# Side-chain changes in a minibinder against a DUF5919 domain

The target was a DUF5919 domain-containing protein from Actinomycetes.

Target sequence: MLWPRIVRNSVRTGSDREIVRSYPYRSACPSSVWGELTQGATEDITLAGFTNYFLWLDQPAYVDTLRRKAEAGCRVRFLLGDPEGEVTRQREAVEDVALTVSTRIRITLEHLARLGDVPGVEARFSAASDATNHVSLSVFRFDRDALVTPHLARVVGHDSPMLHLRRQEERGLFDRFADHVEELWERGREV

Starting binder sequence: MKSRSERREELREQAEKIVEAMINSLRSALEDDEEDEEELEEYREVFREVFEEWLEYQERREQ

A model of the two together, with the target as the first chain:
């Protein structure tokens, strides 16, 4: 037996084992799941929603929670859409609602300002070249767990599903979404 | 007025577009080799299974 790890057609990716749960729409994922994942994280919280607006509605005292995580040494990163970007304006035209996409991003920025200058908290806007991918796919990482939501409003006129992933193996489904976010982060620019 | 059968087919087309958008987002982060394309095909099938539950939810919501 020479190369057990190189026999790829006999090795499952494990991607279905990394799906802890699927939710038919975002608010079907209980706020307690968001709270538990946030409280349990010790190394990395990355919130890569285009607006991240719902976090401030659904999670009690979330600014204080994130501040405490960062003070305890957890990296806390926000990857946001550019409120003045072209993709933001295009999405606003499609949604056509009073609480516009750019306004939702600015509300998030106000909450981030309340965090203050805490070491370990960073925020970036995704690059213009990535904005279509970013607005289409939100990823929220909590160490080895992730919540993932596709957002194709032009294609889907209904609430988008959400996947809860947990890392089980190298190069599995979790790692693919985590790598996607890291690519967007590296090309992003400071808020 | 669309029949329930026509509406169901429209929802399936929308789900397929969601699946392809997710795959395209993941592809942009990969190095684009042959092993990656086979892996993406496995993910496509997994996403299709996940979105069957989404389709059932959407159909109930429209009743």
């Amino acid at each position: 037996m020479l190369w057990p790890r190189i026999v790829r057609n006999s090795v499952r990716t494990g991607s279905d084992r990394e799906i802890v749960r699927s939710y038919p729409y975002r608010s079907a994922c209980p706020s307690s799941v968001w709270g538990e994942l946030t409280q349990g994280a010790t190394e990395d919280i990355t919130l890569a929603g285009f607006t991240n607006y719902f976090l401030w509605l659904d999670q009690p005292a979330y600014v204080d929670t994130l501040r405490r995580k960062a003070e305890a040494g957890c990296r806390v990163r926000f990857l946001l859409g550019d409120p003045e970007g072209e993709v933001t304006r295009q999405r606003e035209a499609v949604e056509d609602v009073a609480l516009t996409v750019s306004t939702r991003i600015r509300i998030t920025l106000e909450h981030l300002a309340r965090l203050g200058d805490v070491p370990g908290v960073e925020a970036r806007f995704s690059a213009a070249s990535d904005a279509t991918n970013h607005v289409s796919l939100s990823v929220f990482r909590f160490d080895r767990d992730a919540l993932v939501t596709p957002h194709l409003a032009r294609v889907v006129g209904h609430d988008s599903p959400m996947l809860h992933l947990r890392r089980q193996e190298e190069r599995g489904l979790f790692d693919r979404f985590a790598d996607h976010v890291e690519e967007l982060w590296e090309r992003g620019r400071e808020v | 007025m669309k029949s329930r059968s026509e509406r169901r087919e429209e929802l399936r087309e929308q789900a397929e577009k969601i699946v392809e958008a997710m795959i395209n987002s993941l592809r942009s982060a990969l190095e684009d080799d042959e092993e990656d394309e086979e892996e993406l095909e496995e993910y496509r099938e997994v996403f299709r299974e996940v979105f069957e539950e989404w389709l059932e939810y959407q159909e109930r919501r429209e009743q």

All structures and binding effects described here were predicted by computation, not measured.

## Phe47→Leu

For Phe47→Leu, the prediction was weaker binding than the starting design. On the binder's second helix, Phe47 had rested against target Leu163, Leu173 and Phe177. The variant could not be placed reliably, but leucine probably filled this hydrophobic patch less well than the ring. Phenylalanine was retained.

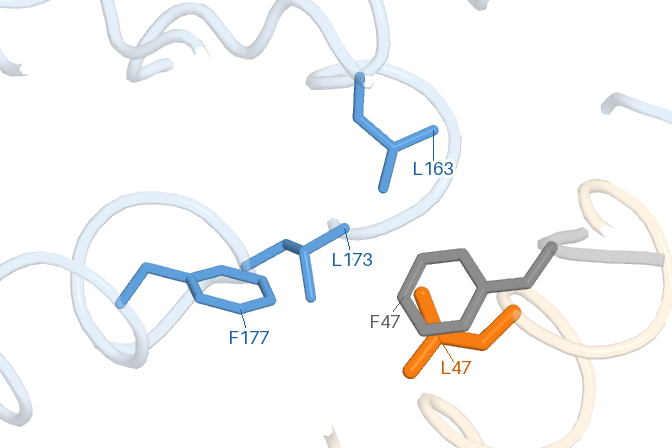
Phe47→Leu beside target Leu163, Leu173 and Phe177, with the old side chain gray, the new one orange and target residues blue. Throughout, dashed lines are the polar contacts of just the one model drawn; a bond that most other predictions lack is treated as absent in the text.

## Val46→Ile

With Val46→Ile introduced, binding was predicted to improve. Valine, also on the second helix, had only grazed target Ile19, whereas isoleucine packed against it. The extra carbon plausibly closed a small hydrophobic gap, and this design became the running best.

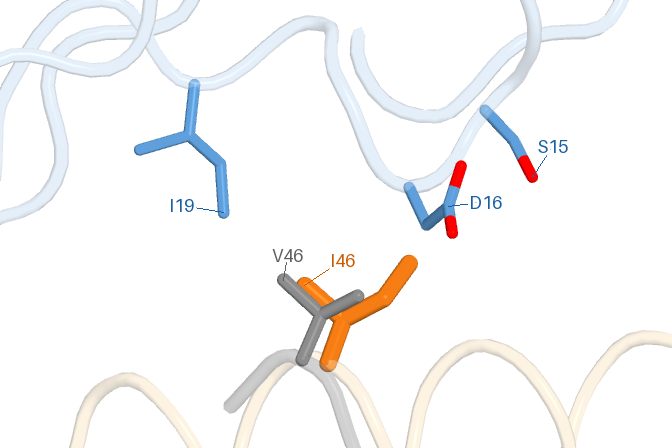
Val46→Ile with target Ser15, Asp16 and Ile19.

## Arg61→Lys

Arg61→Lys was likely neutral for binding relative to the running best. Near the end of the second helix, either positively charged side chain formed a salt bridge with target Asp159. Arginine stayed in place.

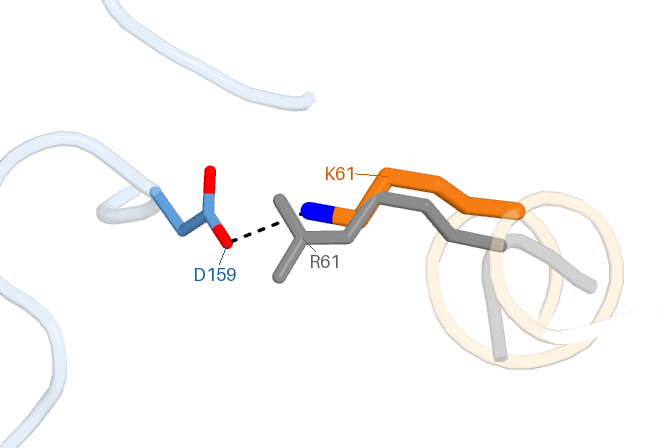
Arg61→Lys with target Asp159.

## Glu39→Gln

Introducing Glu39→Gln gave no appreciable shift in predicted binding. The second-helix glutamate had formed a salt bridge with target Arg176; glutamine instead hydrogen-bonded to that arginine and to the backbone of target Arg171. Binder Asp36 gained salt bridges to both, and binder Glu49 to target Arg17, perhaps compensating. The change was not kept.

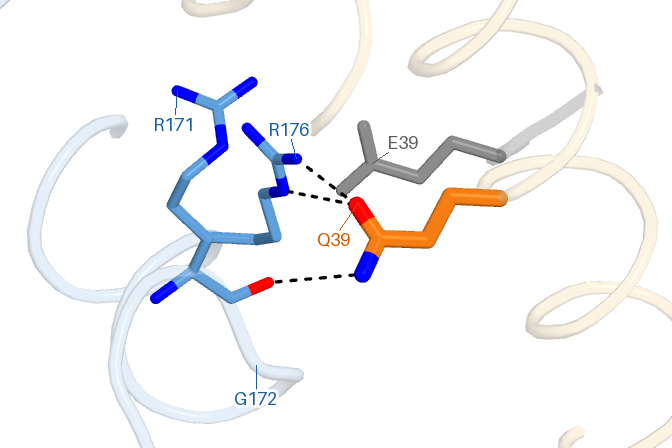
Glu39→Gln with target Arg171, Gly172 and Arg176.

## Tyr57→Gly

The prediction for Tyr57→Gly was weaker binding than the running best. The tyrosine had lain against Pro24 and Tyr25 in a target loop. No dependable pose emerged for the variant, although glycine would remove that ring packing and could loosen the second helix. Tyrosine was retained.

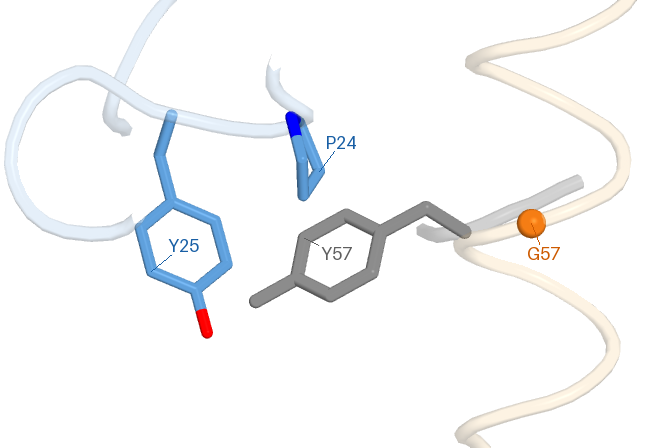
Tyr57→Gly with target Pro24 and Tyr25.

## Leu26→Asp

When Leu26→Asp was introduced, predicted binding weakened sharply, and the change was discarded. From the first helix, leucine had packed against target Arg176 and Phe177. The variant's position was uncertain, but burying a carboxylate beside an aromatic ring would probably be costly, even with an arginine nearby.

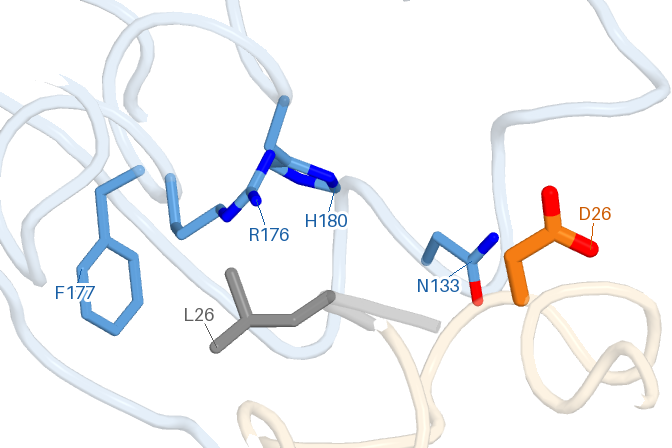
Leu26→Asp laid onto the earlier design's pose, with target Asn133, Arg176, Phe177 and His180.

## Leu30→Met

Leu30→Met was predicted to benefit binding and was carried forward. Both side chains, in the loop between the binder's helices, packed against target Arg176. Flexible methionine may have fitted the arginine's aliphatic stem better, though the contacts alone did not explain the gain.

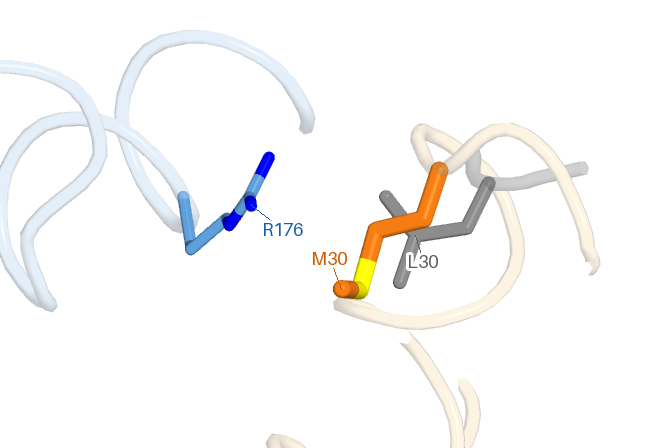
Leu30→Met with target Arg176.

## Ser25→Met

Introducing Ser25→Met brought a decline in predicted binding, so serine stayed. This first-helix residue had sat against target His180 and made a backbone hydrogen bond with it. Methionine still touched His180 and reached target Leu137, but the bond disappeared. Binder Ala29 also lost contact with target Asp179, and binder Glu53 its hydrogen bond to target Ser22, suggesting that the added bulk disturbed the fit.

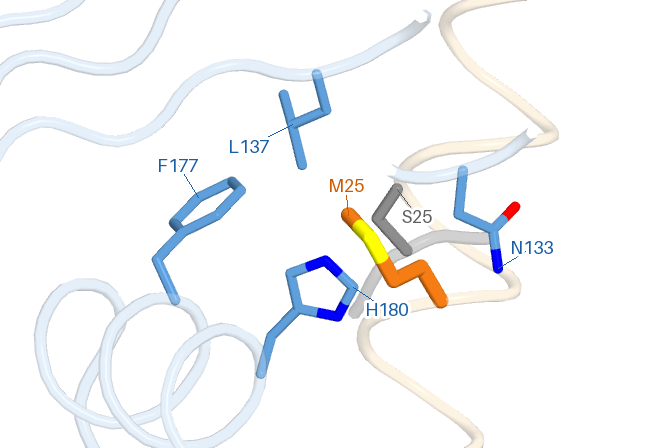
Ser25→Met with target Asn133, Leu137, Phe177 and His180.

## Glu49→Phe + Arg61→Asp

For Glu49→Phe + Arg61→Asp, the prediction was much weaker binding, and neither second-helix change was kept. In the running best, Glu49 had only brushed target Trp3, and Arg61 had leaned on target His158. The variant had no reliable pose. Aspartate might have repelled target Asp159, or phenylalanine might have been poorly accommodated, but their effects could not be separated.

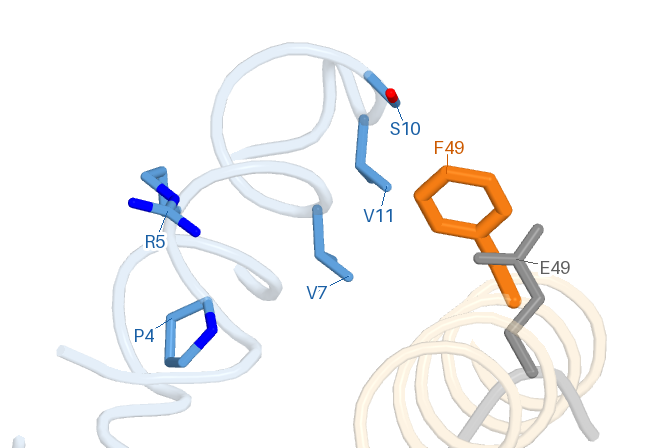
Glu49→Phe with target Pro4, Arg5, Val7, Ser10 and Val11.

## Ala21→Ile + Ser25→Ala

With Ala21→Ile + Ser25→Ala introduced into the first helix, binding was predicted to improve. Ala21 had scarcely reached target Ser136, whereas isoleucine packed against target Ser136, Leu137 and Pro150. Ala25 preserved serine's packing and backbone hydrogen bond with target His180 and added contact with target Phe177.

The binder also shifted: its Met22 gained target Val148 and Leu163, and its Leu26 gained target Leu173, while its Tyr43 left target Arg176. Closer hydrophobic packing was a plausible explanation, though neither change could be credited alone. Both entered the running best.

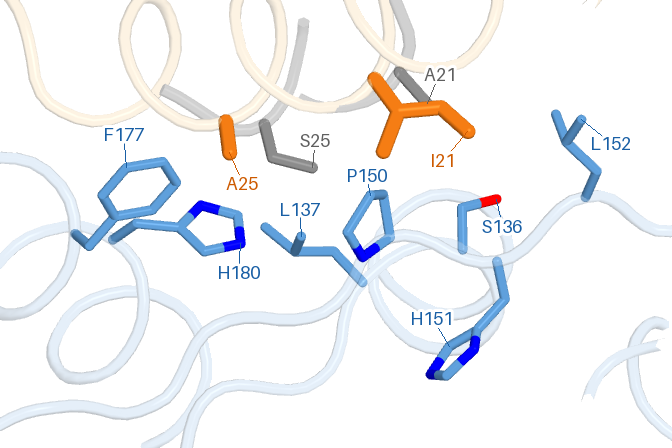
Ala21→Ile + Ser25→Ala with target Ser136, Leu137, Pro150, His151, Leu152, Phe177 and His180.

## Gln14→Ile

Gln14→Ile was likely neutral for binding and was not adopted. The first-helix glutamine had touched target Leu152 and Val155. Isoleucine touched target Val155 and His158, while binder Ile21 picked up Leu152, so the packing seemed mostly to have been redistributed.

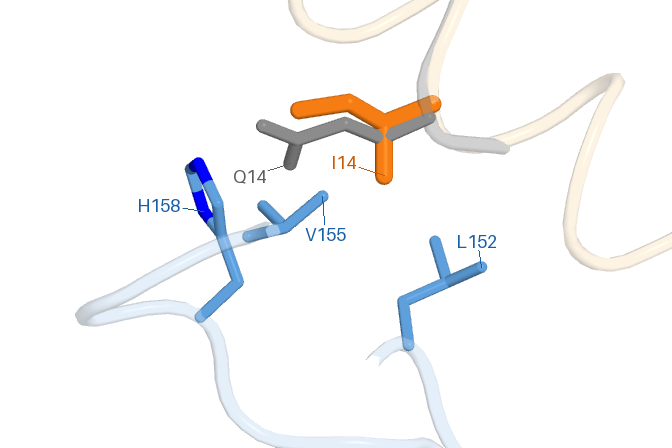
Gln14→Ile with target Leu152, Val155 and His158.

## Glu42→Asp

Introducing Glu42→Asp left predicted binding about the same. The second-helix glutamate had formed a salt bridge with target Arg17, while the shorter aspartate made no lasting contact. The bridge apparently contributed little, and glutamate remained.

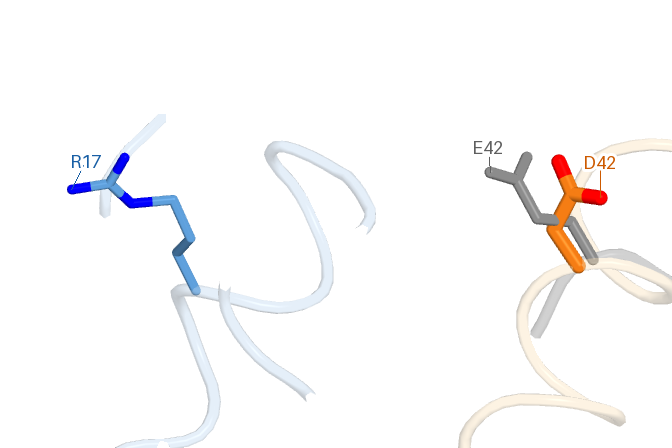
Glu42→Asp with target Arg17.

## Ala29→Glu

The prediction for Ala29→Glu was essentially unchanged binding, and alanine stayed. At the end of the first helix, alanine had contacted target Asp179. Glutamate extended the packing to target His180 and Glu183, but placed its negative charge near Glu183, possibly cancelling the benefit.

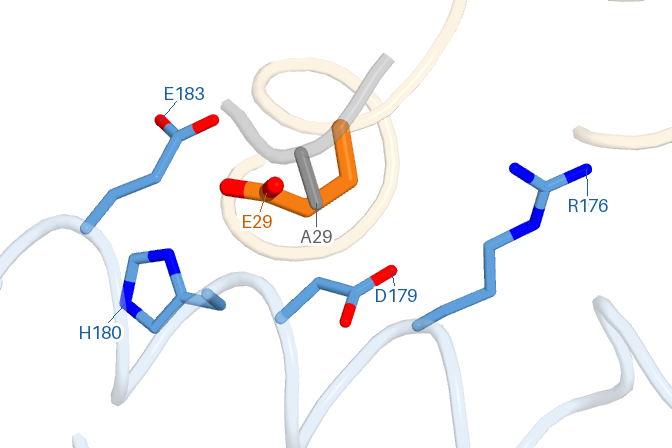
Ala29→Glu with target Arg176, Asp179, His180 and Glu183.

## Ala29→Val

When Ala29→Val was introduced, predicted binding improved, giving a new running best. Valine kept alanine's contact with target Asp179 and added Arg176, His180 and Glu183 on the same target helix. Its compact, uncharged side chain probably supplied packing without the repulsion inferred for glutamate.

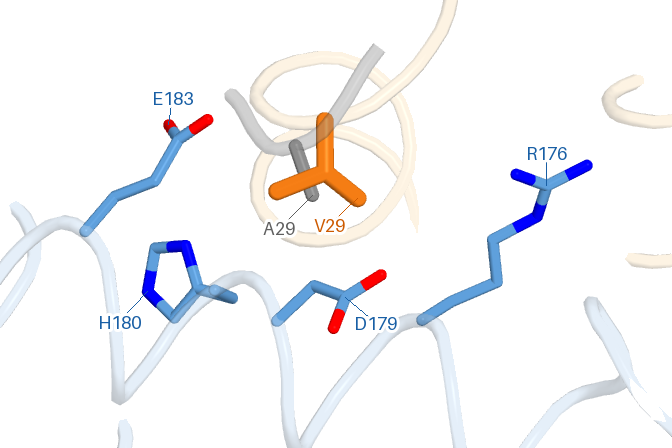
Ala29→Val with target Arg176, Asp179, His180 and Glu183.

## Glu42→Asn + Arg61→Thr

Glu42→Asn + Arg61→Thr was likely neutral for binding and was not carried forward. In this comparison, neither glutamate nor asparagine at position 42 held a persistent target contact. Threonine gave up the salt bridge to target Asp159, and binder Ile46 moved from target Arg17 to Asp16. The bridge thus appeared dispensable, at least in this combination.

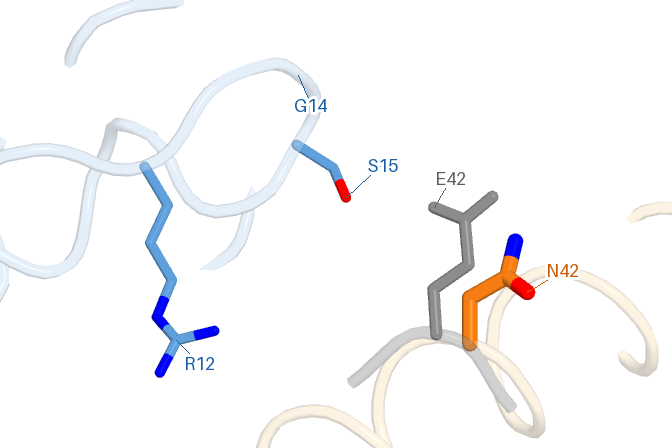
Glu42→Asn with target Arg12, Gly14 and Ser15.

## Gln14→Met

Introducing Gln14→Met produced no real shift in predicted binding. Both side chains rested against target Leu152, and, as with isoleucine, greater hydrophobicity brought no evident advantage. Glutamine was retained.

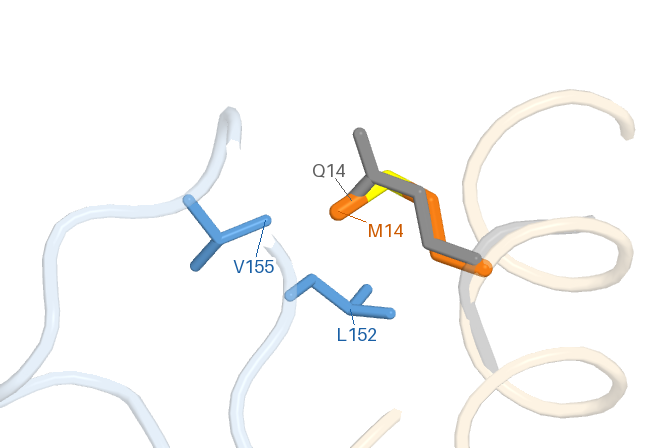
Gln14→Met with target Leu152 and Val155.

## The final design

The best design overall combined Ala21→Ile + Ser25→Ala + Ala29→Val + Leu30→Met + Val46→Ile. It was predicted to bind far better than the starting design, with a confidently modelled interface.

Final binder sequence: MKSRSERREELREQAEKIVEIMINALRSVMEDDEEDEEELEEYREIFREVFEEWLEYQERREQ

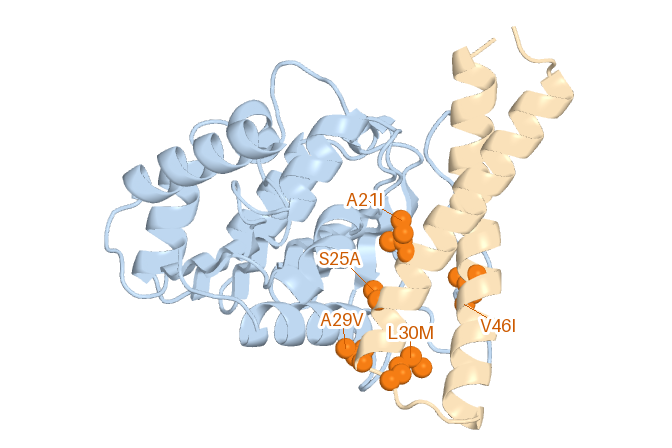
The final complex, with the target pale blue, the binder pale orange and side chains differing from the start shown as orange spheres.

## What the target wanted from a binder

The predictions favored a hydrophobic core over target Pro150, Pro161, Leu163, Leu173 and Phe177. Binder Leu26 and the aromatic Phe47 appeared important to it, joined by Ile18, Met22, Tyr43, Val50, Phe51 and Trp54, which were not varied. Further along, binder Tyr57 supplied a ring against target Pro24 and Tyr25.

Around this core, the predictions favored modest nonpolar additions to the binder: isoleucine at 46, methionine at 30, valine at 29, and isoleucine at 21 paired with alanine at 25. Position 25, facing target His180, seemed to need a small side chain. Binder positions 14, 39, 42 and 61 were more tolerant, and their individual salt bridges, where present, appeared to matter little.

The predictions argued against a negative charge at binder position 26, bulk at 25, loss of the ring at 47 or 57, and phenylalanine at 49 combined with aspartate at 61.